The target is a halobacterial output domain-containing protein from Halococcus.

Target sequence: MSTTESLTNRERVENALAALLETDENGNSYRYFRASDLNDIDPEVSGAIAGSHLPTIEEESPLSNGLVVDRYTDTDCGPTLWTVRREQ

Starting antibody Fv, with VH and VL each numbered sequentially: VH: EVQLVESGGGVVQPGGSLRLSCVASGFTVSSYVMNWVRQAPGKGLEWVAFVIGKGGNQYYAESVRGRFTISRDDSKNTVFLQMDSLRPEDTAIYYCAKEIHVYSGGDELIGMKHWGQGTLVTVSS VL: QSALTQPASVSGSPGQSITISCTGTSSDVGFLDYVSWYRQHPGEAPKAIIFDVSKRPSGISNRFSGSKFGNTASLTISGLQAEDEADYYCAALGVNIPVLFGGGTKVTVL

A model of the two together, with the target as the first chain:
């Protein structure tokens, strides 16, 4: 498929997750984050967009690009703290 | 009443293996992040590993990666730490600790509220 | 990876207030507002006293309070009592290690 900008919201969330790991100049293998933190990476990924996709991404982890997403906190009443890392 | 009971510690030679168990009661282990934390004699606390409640994925301190394996048997409500290729610097009391996820007033709390009594691992020749 | 920096010891007289610092970097203490504090009496397992920088779990005296400014968290014990004599550890979630403890502070009550 072309590299033109026809990305789905799911694809944008996945790309933001990969970029989140790459922003650490030390090359860390994991990162804690909240859904809203992805908006700092891609302005088109709102916290609501990220939050709607993260549960499915978690369940499907490891993703084909090797990302693993986990729910560090499992709460019904507040923002979830997530982790992302690369597959071992 | 939440309780965590560690067992499986002992004396082992360098290069040996041990498997620690943490039997939990009063809560379901698969609903929480579960930790192993160790404390060498006369030293401070050092985080070793945790297992995520949902999905069961494992995270490790760099000092133990590749040698230790955290795992869980949900049918027995038990967390394990398999320790291979043991070194003298692994000598410590090993604590099992449960992450807190209690909402009171709507706030999420993060930290290790419940700890077991610990089990001693001694690695010496 | 070094431990979070705490003073090795702090002392005070009964009834006084003492403060224990816990200094890290923007990659740990300064990273998220998830700093916790643990008290350990000799021969016992650690006991949590503060979560989320400043929140006391049920059953913890309001003599314990926590705060954070920049990359330094602080635990304050007011109305110091003999049972406060123990080792105290801070912990934070970090970018470089999922959970990072401080080196510990021995509190002595004079």
């Amino acid at each position: 498929m072309s590299t033109t900008e026809s990305l789905t919201n799911r694809e944008r969330v996945e790309n933001a997750l990969a970029a989140l790991l790459e922003t650490d100049e030390n090359g860390n293998s994991y990162r804690y984050f909240r859904a809203s933190d992805l908006n700092d990476i891609d302005p088109e990924v709102s916290g609501a967009i990220a939050g709607s996709h993260l549960p499915t991404i978690e369940e499907e982890s490891p993703l084909s690009n090797g990302l693993v997403v986990d729910r560090y906190t499992d709460t019904d009443c507040g923002p979830t703290l997530w982790t992302v890392r690369r597959e071992q | 009443e939440v309780q965590l009971v560690e067992s499986g510690g002992g004396v082992v030679q360098p290069g040996g293996s041990l498997r620690l168990s943490c039997v939990a009661s009063g809560f379901t282990v698969s609903s929480y992040v579960m930790n192993w934390v160790r404390q060498a004699p006369g030293k401070g606390l050092e985080w070793v590993a945790f297992v995520i409640g949902k999905g069961g994925n494992q995270y490790y301190a760099e000092s133990v990666r590749g040698r230790f394996t955290i795992s869980r048997d949900d049918s027995k409500n038990t967390v394990f730490l398999q320790m291979d290729s043991l070194r003298p610097e692994d000598t410590a009391i090993y604590y099992c600790a449960k992450e807190i996820h209690v909402y009171s007033g709507g706030d999420e709390l993060i930290g290790m509220k419940h700890w077991g009594q610990g089990t001693l691992v001694t690695v010496s020749s | 990876q070094s431990a979070l920096t705490q003073p090795a010891s702090v002392s005070g007289s009964p009834g006084q207030s003492i403060t224990i610092s816990c200094t890290g970097t923007s990659s740990d203490v300064g990273f998220l507002d998830y700093v916790s504090w643990y008290r350990q009496h000799p021969g016992e397992a650690p006991k949590a006293i503060i979560f989320d920088v400043s929140k006391r779990p049920s059953g913890i005296s309001n003599r314990f309070s926590g705060s954070k400014f920049g990359n330094t968290a602080s635990l304050t014990i007011s109305g110091l009592q003999a049972e406060d004599e123990a080792d105290y550890y801070c912990a934070a979630l970090g970018v470089n290690i999922p959970v990072l403890f401080g080196g510990g502070t021995k509190v002595t009550v004079l």

All structures and outcomes here are model predictions, and none has been tested experimentally.

In the first trial, the VH Asn57→Asp/His101→Phe variant was predicted to bind far worse than the starting baseline. VH Asn57 in CDR-H2 had hydrogen-bonded to target Asp70, and VH His101 in CDR-H3 had rested against target Thr73. Placing an acid beside Asp70 without a compensating charge may have been costly, but the variant could not be placed reliably on the target, and neither change could be singled out.

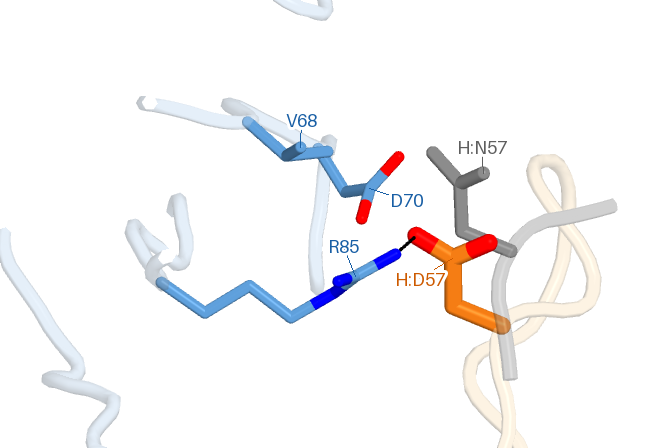
VH Asn57→Asp beside target Val68, Asp70 and Arg85, with the old side chain gray, the new one orange and target residues blue. Dashes in these pictures mark polar contacts in a single prediction; the text goes by what most predictions agree on, which may be fewer bonds.

For VH Gly55→Lys/Asp107→Ser, the predicted verdict was an improved binder, which became the baseline. VH Gly55 had made no lasting contact, whereas the lysine hydrogen-bonded to the backbone of target Glu58, Glu59 and Ser61. A long, positive side chain plausibly suited this acidic helix end. Neighboring VH Lys54 lost its salt bridge to target Glu58 but also escaped the like charge of target Arg71. VH position 107 made no steady contact either way, though its change was not tested separately.

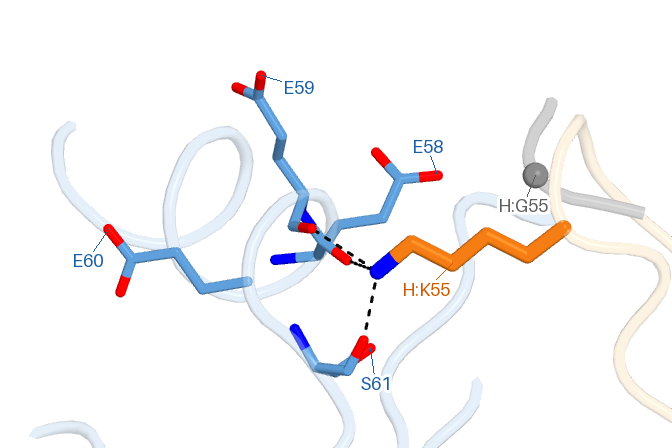
VH Gly55→Lys with target Glu58, Glu59, Glu60 and Ser61.

Evaluation of VH Gln58→Trp predicted weaker binding than the baseline. The tryptophan kept this position's backbone hydrogen bond to target Arg85 and added packing against it. However, VH Lys55 lost its bond to the target Glu58 backbone, and VH His101 left target Thr73. In this setting, the losses apparently outweighed the added surface.

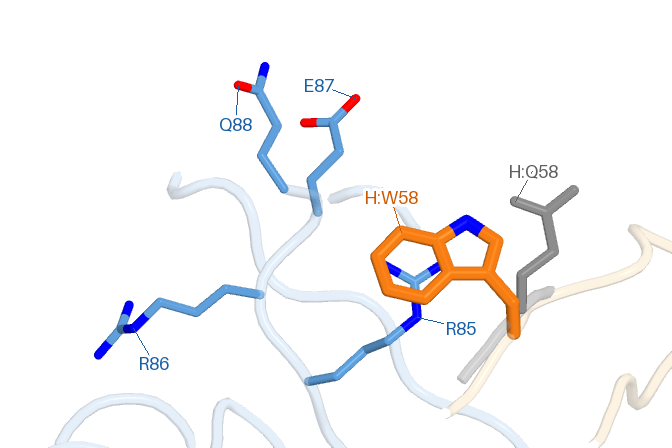
VH Gln58→Trp with target Arg85, Arg86, Glu87 and Gln88.

The VH Tyr59→Thr/VL Asn96→Leu variant was predicted to bind worse. VH Tyr59 had lain across target Tyr30, Asp70, Thr83 and Arg85, hydrogen-bonding to Asp70 and Thr83. The shorter threonine reached only Tyr30, which VH Phe50 now touched too. In CDR-L3, leucine traded the asparagine's bond to the target Tyr30 backbone for packing on target Glu22. Either loss of polar contact could have mattered.

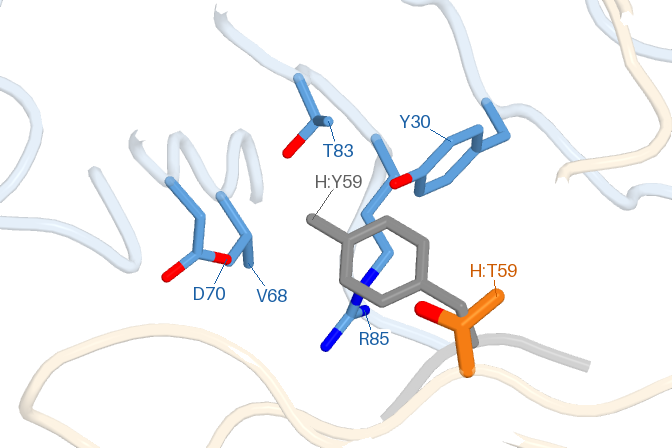
VH Tyr59→Thr with target Tyr30, Val68, Asp70, Thr83 and Arg85.

For VH Lys55→Tyr/Asn57→Tyr/Glu108→Thr/Ile110→Gln, the prediction was a severely impaired binder. VH Tyr55 only grazed the helix end that lysine had bonded to. VH Tyr57 reached the target Ser61 backbone but gave up target Asp70, and VH Tyr59 lost its bond to Asp70 too. In CDR-H3, Thr108 still touched target Thr75, while Gln110 bonded to target Tyr72 but left Thr73. The disrupted CDR-H2 network was a plausible cause, though not an isolated one.

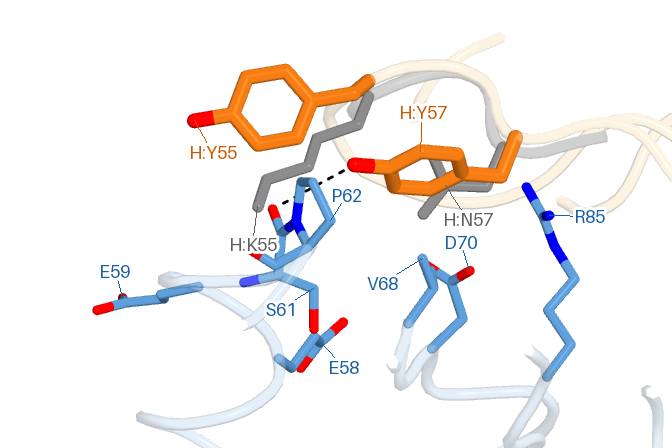
VH Asn57→Tyr and Lys55→Tyr with target Glu58, Glu59, Ser61, Val68, Asp70 and Arg85.

Tested alone, VH Asn57→Ala gave much weaker predicted binding than the baseline. Asparagine had packed against target Val68 and Asp70 and hydrogen-bonded to the latter, while alanine made only glancing contact. VH Lys55 and Gln58 also lost their bonds to target Glu58 and Arg85, respectively, although VH Lys54 gained a salt bridge to target Glu59. This suggested that Asn57 both gripped the target strand and helped seat the rest of its loop.

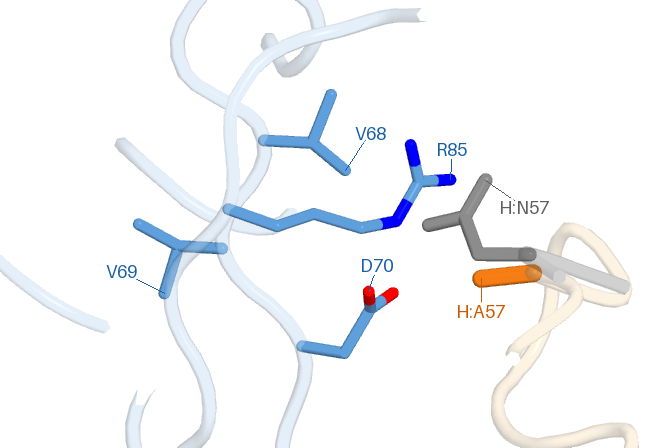
VH Asn57→Ala with target Val68, Val69, Asp70 and Arg85.

The VH Asn57→Ser/Tyr59→Ile/VL Phe31→Tyr/Pro98→Phe variant was expected to bind far worse. VH Ser57 bonded to target Asp70 and Arg85 but lacked the asparagine's packing. VH Ile59 kept target Tyr30 and Arg85 while losing Asp70 and Thr83, and VH Gln58 lost its backbone bond to Arg85. VL Tyr31 added a backbone-directed bond, and VL Phe98 added packing, both at target Tyr32. Those gains seemingly could not offset a looser CDR-H2.

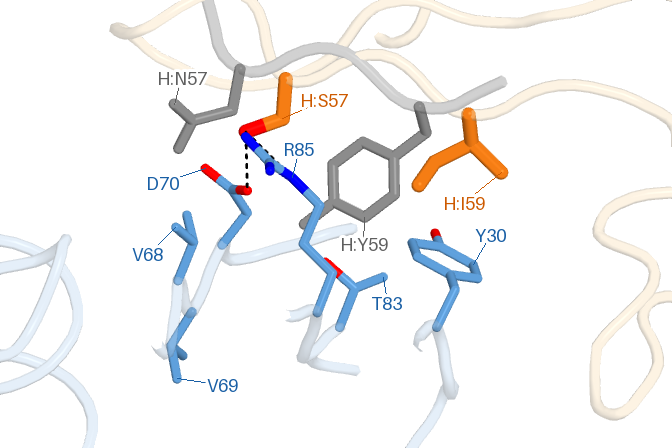
VH Tyr59→Ile and Asn57→Ser with target Tyr30, Val68, Asp70, Thr83 and Arg85.

The computed verdict on VL Tyr34→Trp was an impaired binder. This CDR-L1 tyrosine had hydrogen-bonded to target Arg34 and packed on target Leu81. Tryptophan kept only the packing. Unlike a tyrosine hydroxyl, its ring nitrogen cannot accept a hydrogen bond from arginine, which may explain the decline.

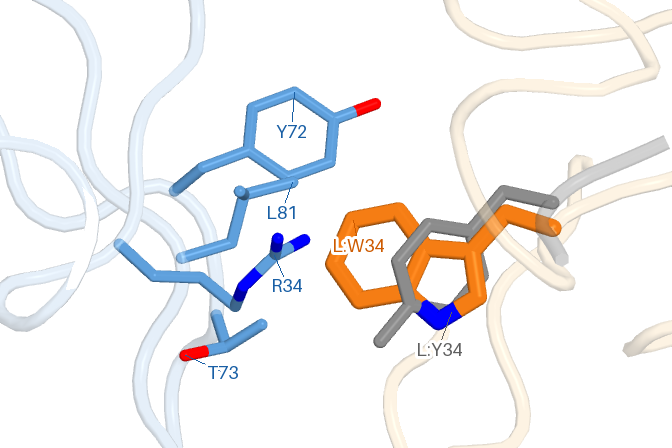
VL Tyr34→Trp with target Arg34, Tyr72, Thr73 and Leu81.

With VH Asn57→Asp/VL Leu32→Val, predicted binding was about as strong as the baseline, which was retained. VH Asp57 kept the packing on target Val68 and Asp70, but a like-charge approach replaced the hydrogen bond. VH Lys55 gave up some backbone bonds and formed a salt bridge with Asp70, possibly offsetting the repulsion. That lysine had been absent in the first trial. VL Val32 lost the leucine's contact with target Leu81, while VL Tyr34 exchanged its bond to target Arg34 for packing on Thr73.

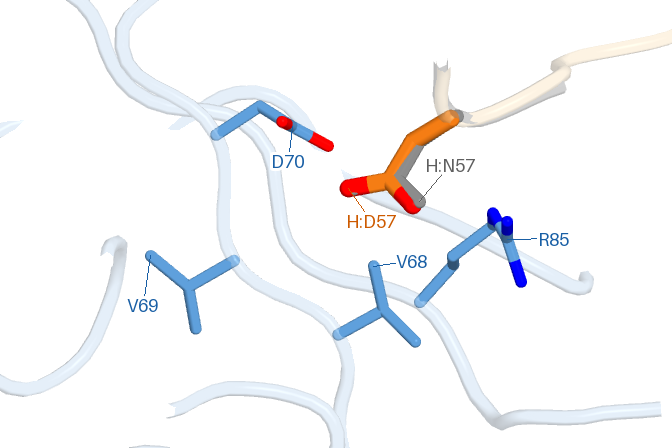
VH Asn57→Asp with target Val68, Val69, Asp70 and Arg85.

The VH Asn57→Leu/Tyr103→Gln/VL Leu32→Phe/Asn96→Lys variant was predicted to bind far worse. The changes removed the amides that had bonded VH Asn57 to target Asp70 and VL Asn96 to the target Tyr30 backbone. They also enlarged the VL residue lying on target Leu81, while VH Tyr103 had had no steady partner. With no dependable model of the complex, the cause remained uncertain.

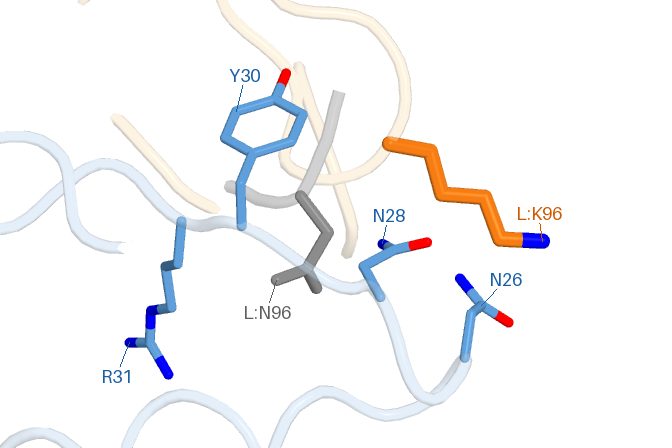
VL Asn96→Lys with target Asn26, Asn28, Tyr30 and Arg31.

For VH Tyr59→Arg/Tyr103→Arg/Ile110→Met/VL Leu93→Arg, the predicted verdict was a severely impaired binder. VH Tyr59 had made broad contact around target Thr83, VH Ile110 had packed on target Tyr72 and Thr73, and VL Leu93 on target Tyr32. Charged side chains may have fitted poorly at such packing sites, especially near target Arg85, but no reliable structure emerged to show it.

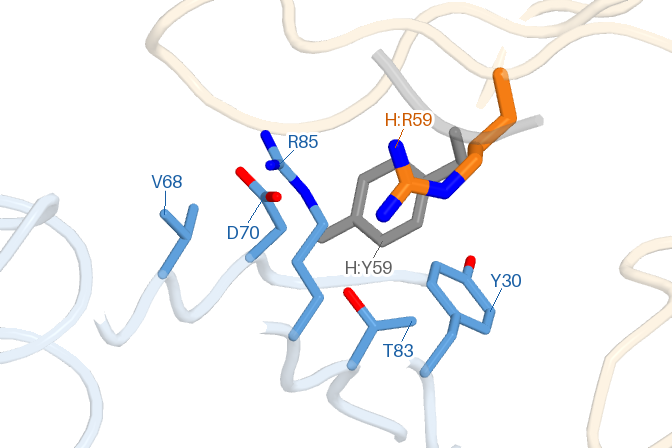
VH Tyr59→Arg with target Tyr30, Val68, Asp70, Thr83 and Arg85.

Evaluation of VH Val33→Tyr/VL Phe31→Tyr/Leu93→Ser/Ile97→Val predicted much weaker binding than the baseline. VH Val33 in CDR-H1 had packed on target Tyr72. VL Phe31 and Leu93 had packed on target Tyr32, which VL Ile97 only brushed. Crowding one target tyrosine while withdrawing support from the other could have been responsible, though the binding arrangement was too uncertain to tell.

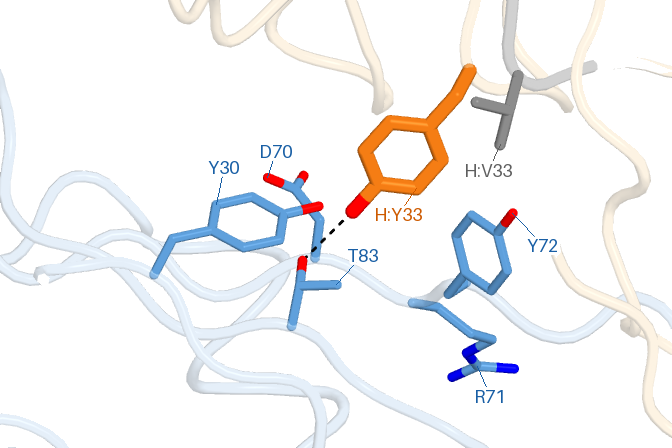
VH Val33→Tyr with target Tyr30, Asp70, Arg71, Tyr72 and Thr83.

The VL Val95→Lys variant was predicted to bind better and became the baseline. Valine in CDR-L3 had packed on target Arg31 and paired backbone to backbone with target Tyr32. Lysine instead bonded through its backbone to target Tyr30 and brought its charge near Arg31. VH Tyr59 lost its bond to target Asp70 and its packing on Thr83, and VH His101 left target Thr73. These contacts did not explain the gain, although lysine may have suited the target's overall acidity.

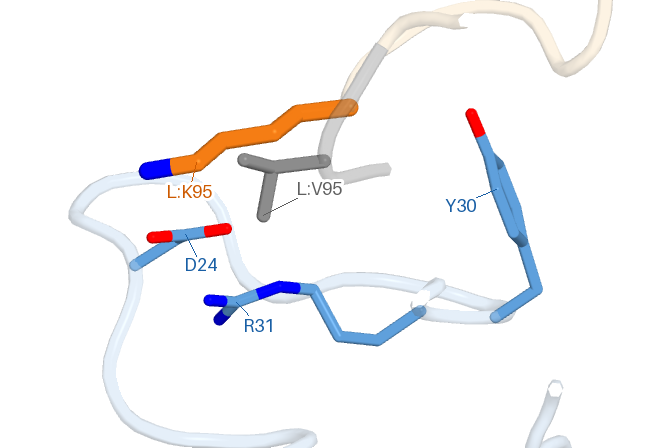
VL Val95→Lys with target Asp24, Tyr30 and Arg31.

For VH Gln58→Trp/Leu109→Glu, the prediction was a severely impaired binder. Tryptophan packed on target Arg85, which glutamine now only skimmed, and VL Asn96 gained a bond to target Asn28. As in the earlier Trp58 trial, VH Lys55 lost its bond to the target Glu58 backbone. VH position 109 had no steady contact before or after, so any harm from the glutamate may have come through its charge or the shape of CDR-H3.

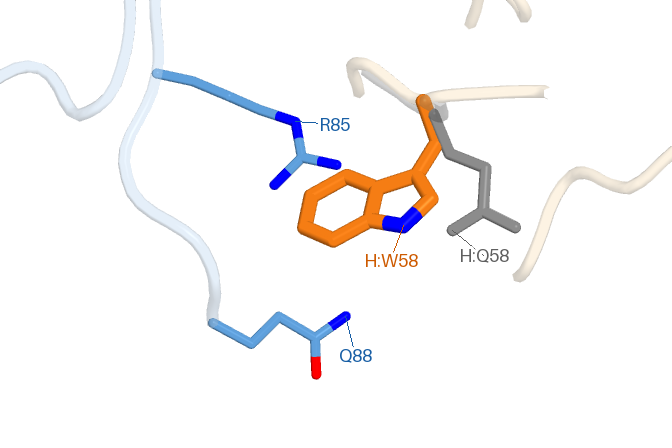
VH Gln58→Trp with target Arg85 and Gln88.

With VH Tyr59→Phe/VL Lys95→Ala, predicted binding was weaker than the baseline. Phenylalanine preserved the packing on target Tyr30 and Arg85 but lacked the hydroxyl that bonded to target Thr83. VL Ala95 kept the backbone bond to Tyr30, added one to target Asn28 and removed the charge near target Arg31. VL Asn96 gained bonds to target Asn26 and Asn28, while VH Lys55 lost target Glu58. Either the missing hydroxyl or the missing lysine could have accounted for the decline.

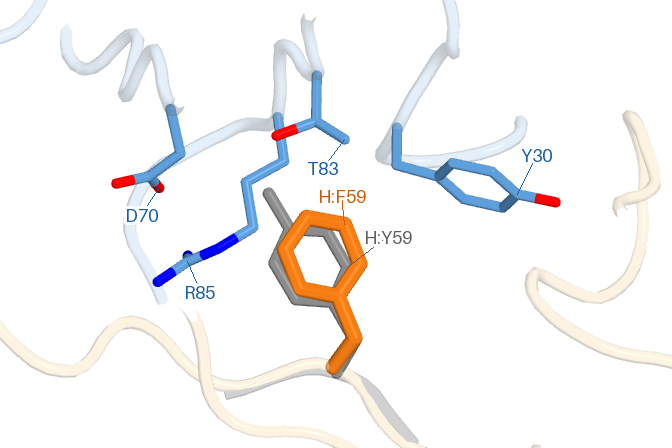
VH Tyr59→Phe with target Tyr30, Asp70, Thr83 and Arg85.

The VH His101→Asp/Tyr103→Arg/Glu108→Pro/VL Gly94→Tyr variant was expected to bind worse. In this baseline, VH His101 had bonded to target Asp74 and VH Tyr103 had packed on target Thr75 and Cys77, but neither replacement held a contact. VH Pro108 kept only packing on target Thr73, losing the glutamate's hydrogen bond there and its salt bridge to target Arg34. VL Tyr94 lost the glycine's backbone bond to target Tyr30, and VL Tyr34 left Arg34. VH Tyr59 regained contacts, apparently too little to compensate.

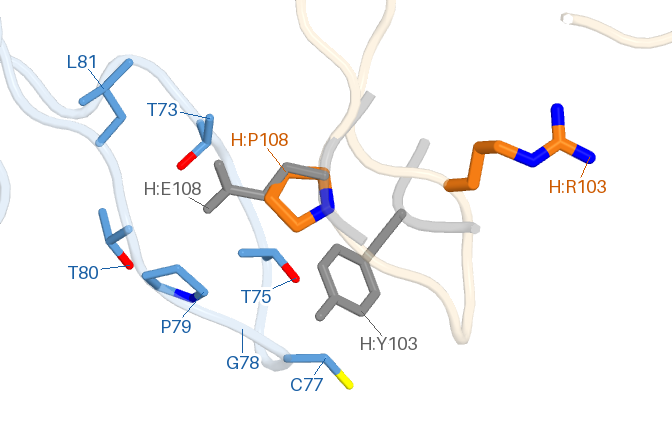
VH Glu108→Pro and Tyr103→Arg with target Thr73, Thr75, Cys77, Pro79 and Leu81.

For VH Gln58→Trp/His101→Tyr/Lys113→Tyr/VL Val99→Ser, the predicted verdict was an improved binder, which became the baseline. The antibody shifted on the target, and VH Trp58 now packed on target Tyr30 as well as Arg85, with a backbone bond to Arg85. VH Arg65 bonded to the target Gln88 backbone, VH Glu99 bonded to target Tyr72, and VH Tyr59 again packed on Thr83. VH Tyr101 gave up target Asp74, and VL Phe31 left target Arg31 and Tyr32. VH position 113 still made no steady contact, and VL position 99 still only grazed Tyr32. Since Trp58 had scored poorly in earlier settings, the gain probably depended on the combination and its altered fit.

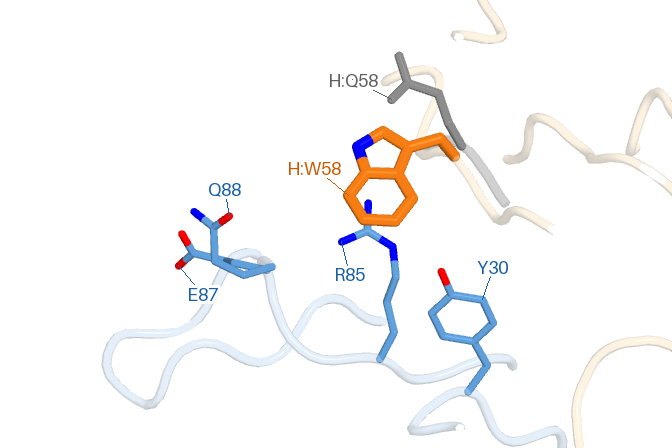
VH Gln58→Trp with target Tyr30, Arg85, Glu87 and Gln88.

This design was the best overall, with a confidently modelled interface and far better predicted binding than the start. It carried VH Gly55→Lys/Gln58→Trp/His101→Tyr/Asp107→Ser/Lys113→Tyr and VL Val95→Lys/Val99→Ser.

Final sequence: VH: EVQLVESGGGVVQPGGSLRLSCVASGFTVSSYVMNWVRQAPGKGLEWVAFVIGKKGNWYYAESVRGRFTISRDDSKNTVFLQMDSLRPEDTAIYYCAKEIYVYSGGSELIGMYHWGQGTLVTVSS VL: QSALTQPASVSGSPGQSITISCTGTSSDVGFLDYVSWYRQHPGEAPKAIIFDVSKRPSGISNRFSGSKFGNTASLTISGLQAEDEADYYCAALGKNIPSLFGGGTKVTVL

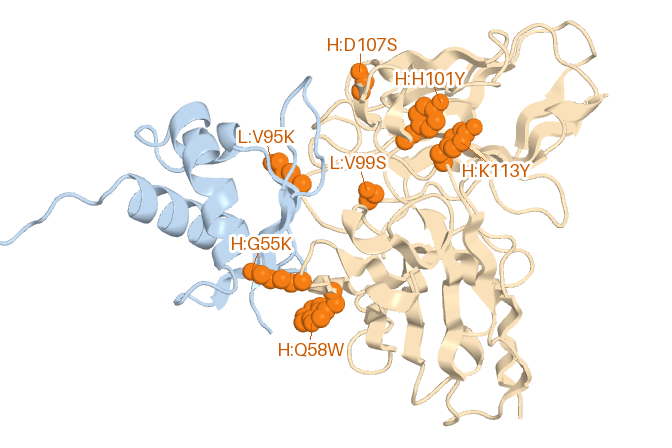
The final complex, with the target pale blue, the binder pale orange and side chains that differ from the start shown as orange spheres.

The predictions favored a precise CDR-H2 fit against the target's strands and nearby helix end. That meant lysine at VH 55 for the backbone around target Glu58 to Ser61, asparagine at VH 57 for target Val68 and Asp70, and tyrosine at VH 59, with its ring on target Tyr30 and Arg85 and its hydroxyl at Thr83. Tryptophan at VH 58 was favored only in the combination where it also reached Tyr30.

Target Tyr72 was enclosed by hydrophobic VH Val33, Phe50, Ile52 and Ile110 and VL Leu93, with VH Glu99 supplying a hydrogen bond, while VH Glu108 held the target loop at Asp74 and Thr75. CDR-L3 paired with the backbone of target Tyr30 to Tyr32 through VL Lys95 and Ile97, and lysine was preferred to valine at VL 95.

The predictions argued against alanine at VH 57 and tryptophan at VL 34, and aspartate at VH 57 broke even only with Lys55 present. Less directly, because other changes came along, they discouraged replacing VH Tyr59 or putting bulky or charged groups in place of the hydrophobic residues around target Tyr72 and Tyr32. Added contacts were often not enough when the existing CDR-H2 hydrogen bonds were lost.